Interviewer: The target is a bacterial integron gene cassette protein: MRVILRNPHADDGRDFQYSLTVGREYEVLGLCIDSFRLLNDKDEPILYDTCCFEVSDAAEPEFWVSHDSEEGERYAHPAEWSRPGYFEDWHDGVPAVVACFWRDLERLYPWTAAERRTRRCT

The starting binder is a nanobody, numbered sequentially like the target: QVQLVESGGGLVQAGGSLRLSCAASGRTSSIFTMAWFRQAPGKEREFVAAVLITGRTYYADSVKGRFTISRDNAKNTVFLQMNSLKPEDTAVYYCAASRRLSGVRRPERYDYWGQGTQVTVSS

A model of the two together, with the target as the first chain:
Amino acid sequence: MRVILRNPHADDGRDFQYSLTVGREYEVLGLCIDSFRLLNDKDEPILYDTCCFEVSDAAEPEFWVSHDSEEGERYAHPAEWSRPGYFEDWHDGVPAVVACFWRDLERLYPWTAAERRTRRCT
Amino acid sequence: QVQLVESGGGLVQAGGSLRLSCAASGRTSSIFTMAWFRQAPGKEREFVAAVLITGRTYYADSVKGRFTISRDNAKNTVFLQMNSLKPEDTAVYYCAASRRLSGVRRPERYDYWGQGTQVTVSS
């Protein structure tokens, strides 16, 4: 699943232009209610408001594990990332979690991994 | 900015089938969820089915196994195939669209609504 940033201003007034680029395509790493988890331009796995984006590839990865409420409030990520507190541990710099995240990203999201290797080589 | 137009309603005998269609026009690139709701006379509007832009579907328990929701993203059109119709399915059916992926059963989460199409199931 891939999305394009069209409106960098969330409904709550947040501005995403310091971590994302308008018109750039991002691969969706997971869903959290009304947010996309994206690898931002600073290589951080951050949640962004879905209303800011246009969908360019609607296909969901088959490896996502979903937990849905009756009303369609949904958490969908790779099983490896689905435990409570996983991304909090990443942001806290827990070494095992950070290392596992990058290994899993390269295996599960090869388009993003290749795109970020190209940026680092230029 | 988005207009929704329903079609396919009508009168049908119990046990029969109908297929509803809803075409979206205007600024459709940010429509992430399309849904059907229904309202019978003297009753509250109720959720029937929803489909995400990804193809994931949700159903009310009362219609599971009888109704099928689908969408054509290229045409921005949603369909409701209604089989094994019952007199209690009699209602005005409304197409709805949302810029969101969550809260799909909640009518207040939908930004755009159609005019409705009458479905009448005779016994």

How does it sit?

Designer: In CDR1, the binder's Phe32 rests against the target's Phe36, Thr50 and Val55. CDR2 reaches target Glu60 and Asp68, while CDR3 runs along target Ile33, Asp34 and the Glu70–Glu73 stretch. All structures and outcomes here are computed predictions, with nothing measured in a lab.

Interviewer: True or false: T54L is predicted to favor binding.

Designer: False; it is predicted to disfavor it. The binder's Thr54 touches target Met1 and hydrogen-bonds to Glu60. Leucine cannot make that bond, a possible cause, though this variant has no reliable pose to inspect.

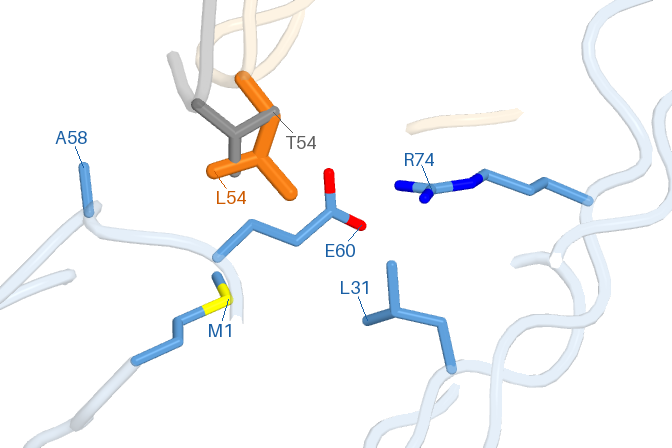
T54L near target Met1 and Glu60, with the old side chain gray, the new one orange and target residues blue. Throughout, dashed lines are the polar contacts of just the one model drawn; a bond that most other predictions lack is treated as absent in the text.

Interviewer: Would F32I+R56L be worth keeping?

Designer: Not especially; predicted binding barely changes. Ile32 only grazes target Phe36 and Val55, and Leu56 gives up arginine's salt bridge to target Asp68. Meanwhile, binder Arg99 picks up target Thr50 and Cys51. Gains and losses may cancel, and the starting design stays.

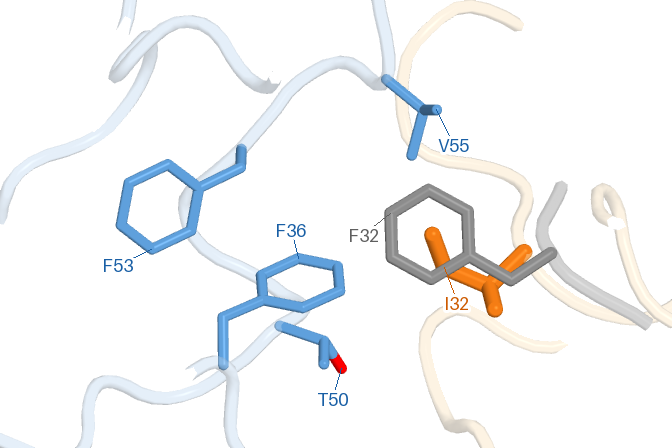
F32I beside target Phe36, Thr50 and Val55.

Interviewer: Does S102T strengthen or weaken the modelled complex?

Designer: It weakens it. Like serine, threonine hydrogen-bonds to target Asp34, but neighboring CDR3 residues lose bonds to target Asp34, Glu70 and Glu71. The extra methyl probably nudges the loop out of place.

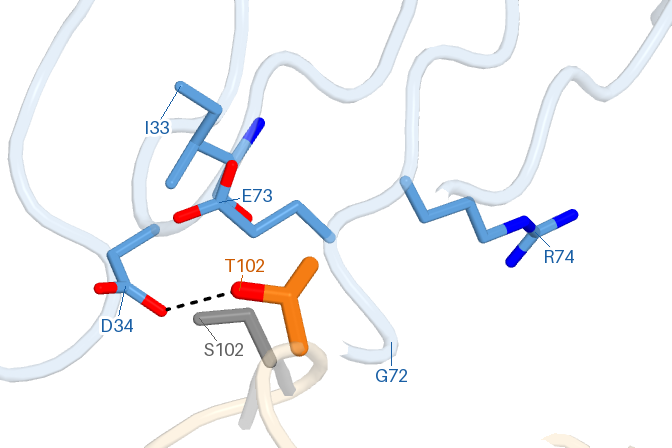
S102T among target Ile33, Asp34, Glu73 and Arg74.

Interviewer: Is L101I+G103R predicted to bind less well than the starting design?

Designer: No, better binding is predicted, and it becomes the best design so far. Leu101 lay against target Phe36; isoleucine meets Leu31 and Thr50 instead, keeping the backbone bond to Asp34. Arg103 trades glycine's backbone bond with target Glu71 for one with Gly72 and adds a salt bridge to Glu73. A positive charge plausibly suits this acidic surface, but the two replacements share the credit.

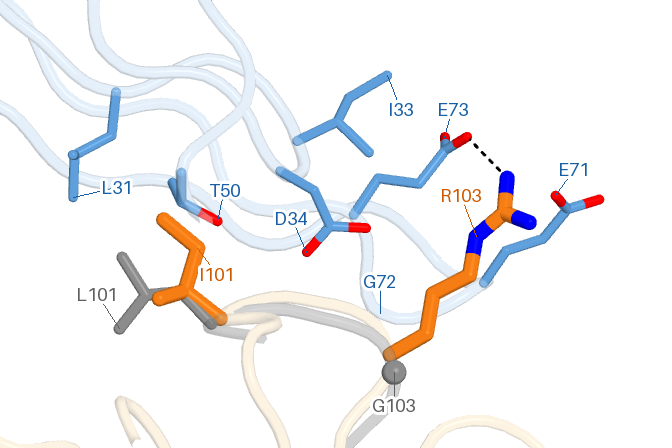
L101I+G103R with target Leu31, Asp34, Thr50, Gly72 and Glu73.

Interviewer: Label the predicted effect of I101S: beneficial, detrimental or neutral?

Designer: Strongly detrimental. Serine adds hydrogen bonds to target Ile33 and Asp34 but abandons Leu31 and Thr50. Polar bonds apparently cannot make up for the lost nonpolar contact.

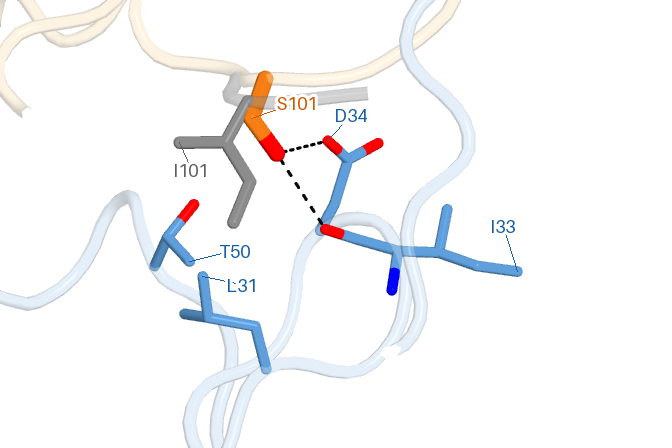
I101S near target Leu31, Ile33, Asp34 and Thr50.

Interviewer: True or false: Y58I is expected to favor binding over the best design so far.

Designer: False; predicted binding falls. The binder's Tyr58 hydrogen-bonds to target Asp68. Isoleucine, shorter and lacking a hydroxyl, finds no lasting partner, which likely explains the loss.

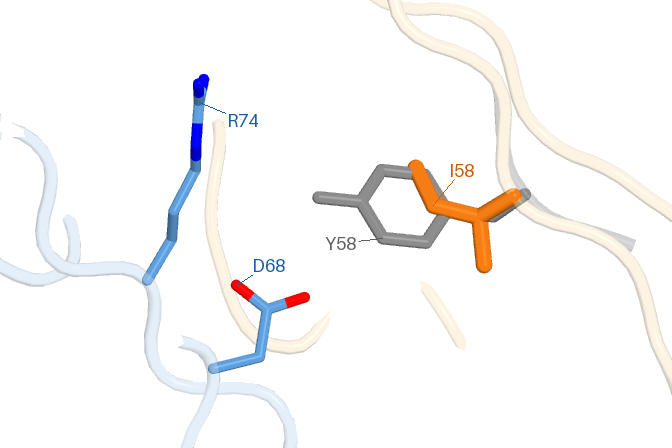
Y58I near target Asp68 and Arg74.

Interviewer: Would F32I alone be worth adopting?

Designer: Yes, predicted binding improves, so it joins L101I+G103R in the best design so far. Isoleucine touches the same target residues as phenylalanine, Phe36, Thr50 and Val55, so the contacts don't explain the gain. Its earlier, looser fit came with R56L and the original CDR3, suggesting that context matters.

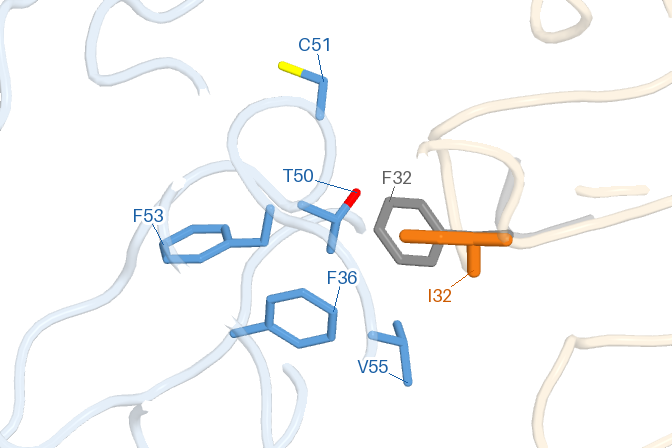
F32I with target Phe36, Thr50, Cys51 and Val55.

Interviewer: Does L52F+Y58K strengthen or weaken the predicted complex?

Designer: It weakens it greatly. Binder position 52 hardly reaches the target as either leucine or phenylalanine. Lys58 turns the hydrogen bond with target Asp68 into a salt bridge, while binder Ser102 loses its bond to target Gly72. Neither replacement can be singled out, but a new charge pair is no guarantee of improvement.

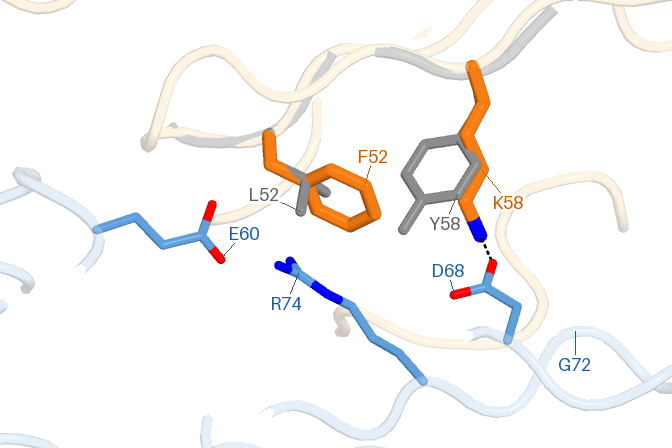
L52F+Y58K near target Glu60, Asp68 and Arg74.

Interviewer: Is weaker binding predicted for T54W+R99M?

Designer: Yes, much weaker binding is predicted. Tryptophan keeps a hydrogen bond to target Glu60 and reaches further, to Leu31 and Phe36. Met99 retains target Thr50 and Cys51 but loses arginine's salt bridge to Asp11. Either added bulk or lost charge could be responsible.

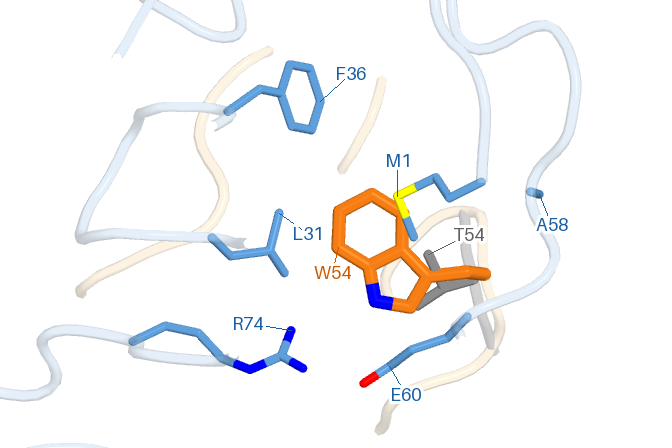
T54W among target Met1, Leu31, Phe36, Ala58 and Glu60.

Interviewer: Is R56M predicted to be beneficial, detrimental or neutral?

Designer: Detrimental. Methionine still lies against target Arg74 and removes a pairing of like charges, but it forfeits the salt bridge to Asp68. That attraction seems to outweigh the repulsion. Leucine's similar loss may have been masked by the accompanying F32I.

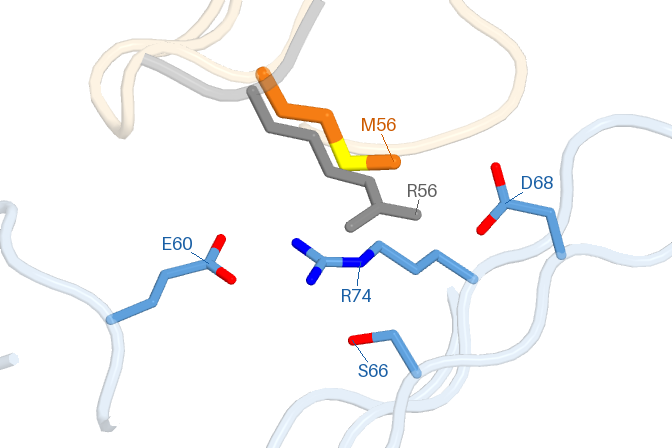
R56M near target Asp68 and Arg74.

Interviewer: True or false: Y58R+S102T would favor binding in the prediction.

Designer: False; the prediction strongly disfavors it, and no trustworthy pose emerges. In the best design so far, Tyr58 bonds to target Asp68, while Ser102 nestles against Ile33 and Asp34 and bonds to the backbone of Gly72 and Arg74. Threonine already hurt on its own, but arginine's share is unknown.

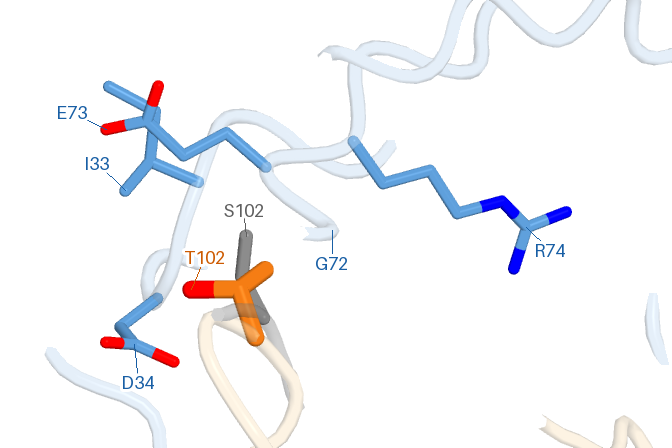
S102T beside target Ile33, Asp34, Gly72 and Arg74.

Interviewer: Would T54K+S102K be worth keeping?

Designer: No, predicted binding declines sharply, and the binder's placement becomes uncertain. Both small hydroxyl residues sit near target acids, Glu60 and Asp34 respectively, so lysines look complementary. Their length may be more than one or both sites can accommodate.

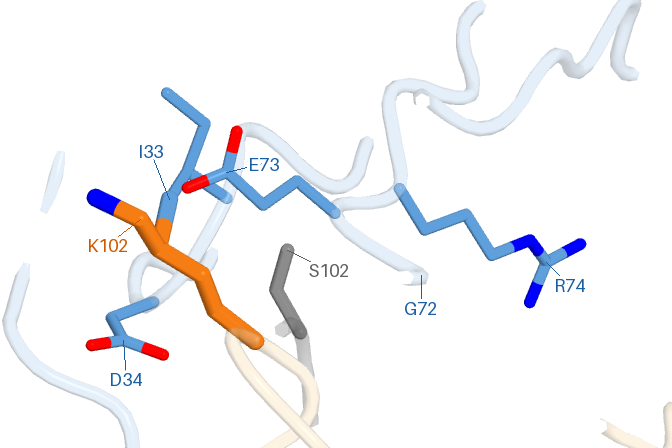
S102K near target Asp34, Glu73 and Arg74.

Interviewer: Does S102Y strengthen or weaken the computed complex?

Designer: It weakens it severely, leaving no dependable pose. Tyrosine keeps a hydroxyl, but at the far end of a ring. I infer that serine's niche between target Ile33 and Arg74 is too tight for it.

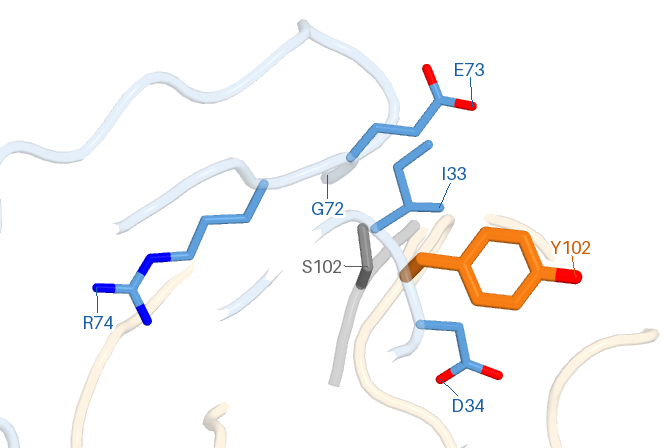
S102Y among target Ile33, Asp34, Gly72 and Arg74.

Interviewer: Is T54D predicted to bind less well than the best design so far?

Designer: Yes, far weaker binding is predicted, with no settled arrangement to examine. Threonine touches target Met1 and Ala58 and bonds to Glu60. Aspartate is similar in size but would put a negative charge beside that glutamate, probably repelling it.

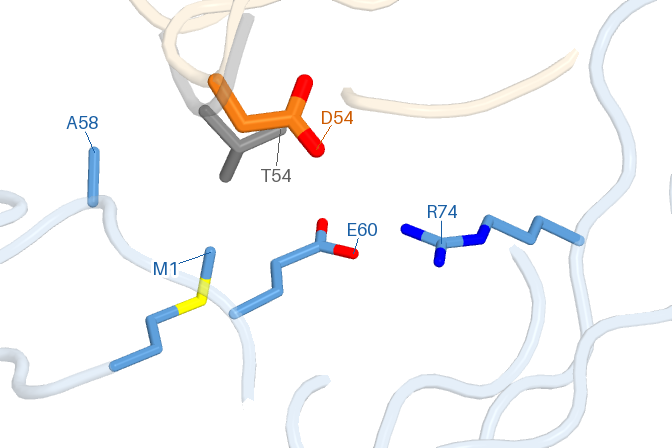
T54D near target Met1, Ala58 and Glu60.

Interviewer: Which label fits the prediction for I32S: beneficial, detrimental or neutral?

Designer: Detrimental, by a wide margin. Isoleucine covers target Phe36, Thr50 and Val55, whereas serine holds none of them. This largely nonpolar patch seems to need a sizeable hydrophobic partner.

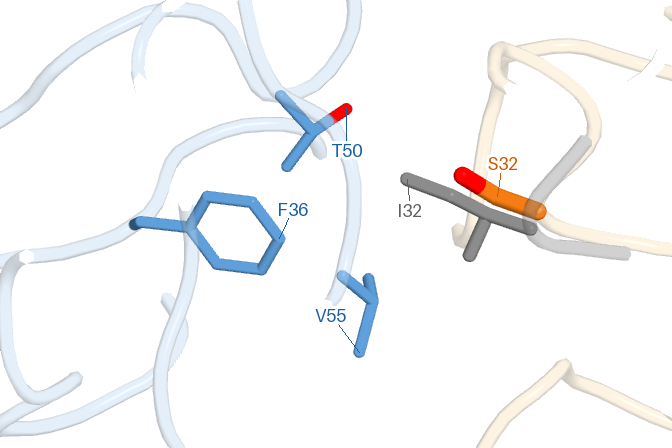
I32S facing target Phe36, Thr50 and Val55.

Interviewer: True or false: I53F+S102Y is expected to favor binding.

Designer: False; predicted binding drops steeply, without a credible pose. Binder Ile53 ordinarily touches target Val55. Because S102Y alone already costs heavily, this variant says little about phenylalanine there.

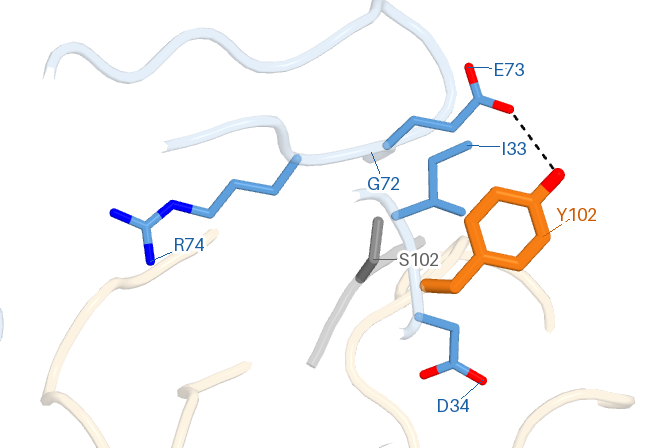
S102Y beside target Ile33, Asp34, Glu73 and Arg74.

Interviewer: If Y58N+R99M were adopted, would it be worth keeping?

Designer: No, predicted binding declines. Asn58 is polar but apparently too short to hold target Asp68 as tyrosine does. Met99 again loses the salt bridge to target Asp11, and binder Ile32 slips off target Phe36. The cost cannot be divided between the replacements.

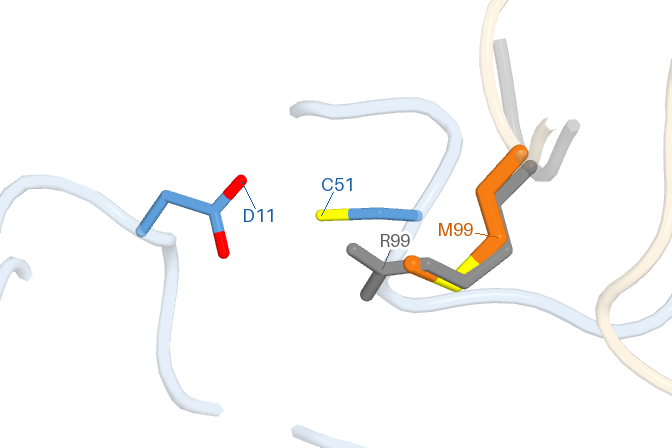
R99M near target Asp11 and Cys51.

Interviewer: Which design comes out best overall?

Designer: F32I+L101I+G103R, predicted to bind far better than the start, with moderate confidence in its interface: QVQLVESGGGLVQAGGSLRLSCAASGRTSSIITMAWFRQAPGKEREFVAAVLITGRTYYADSVKGRFTISRDNAKNTVFLQMNSLKPEDTAVYYCAASRRISRVRRPERYDYWGQGTQVTVSS

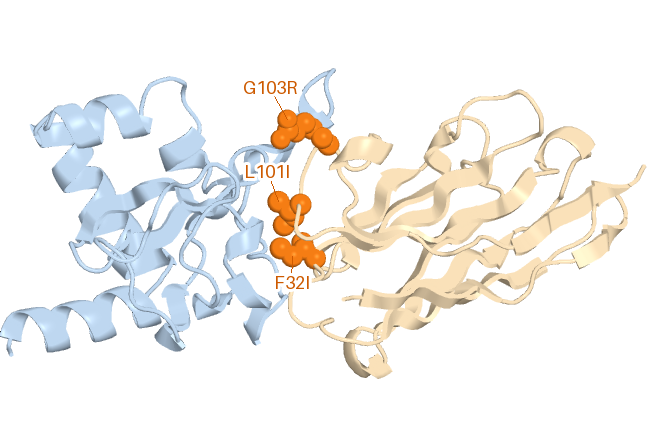
The whole final complex, with the target pale blue, the binder pale orange and the changed side chains as orange spheres.

Interviewer: What does this target want from a binder?

Designer: The predictions favor hydrophobic side chains at binder positions 32 and 101, with isoleucine covering target Phe36, Thr50 and Val55 from the first, and Leu31 and Thr50 from the second. They favor small hydroxyl residues at two other sites: Thr54 by target Glu60, and Ser102 between Ile33 and Arg74. Target Asp68 is best served by Arg56 and Tyr58 together.

Arg99 and Arg103 pair with target Asp11 and Asp34 in the final model, though neither position was changed alone. The predictions argue against serine at 32 or 101, anything larger than serine at 102, leucine or a negative charge at 54, and giving up either bond to Asp68.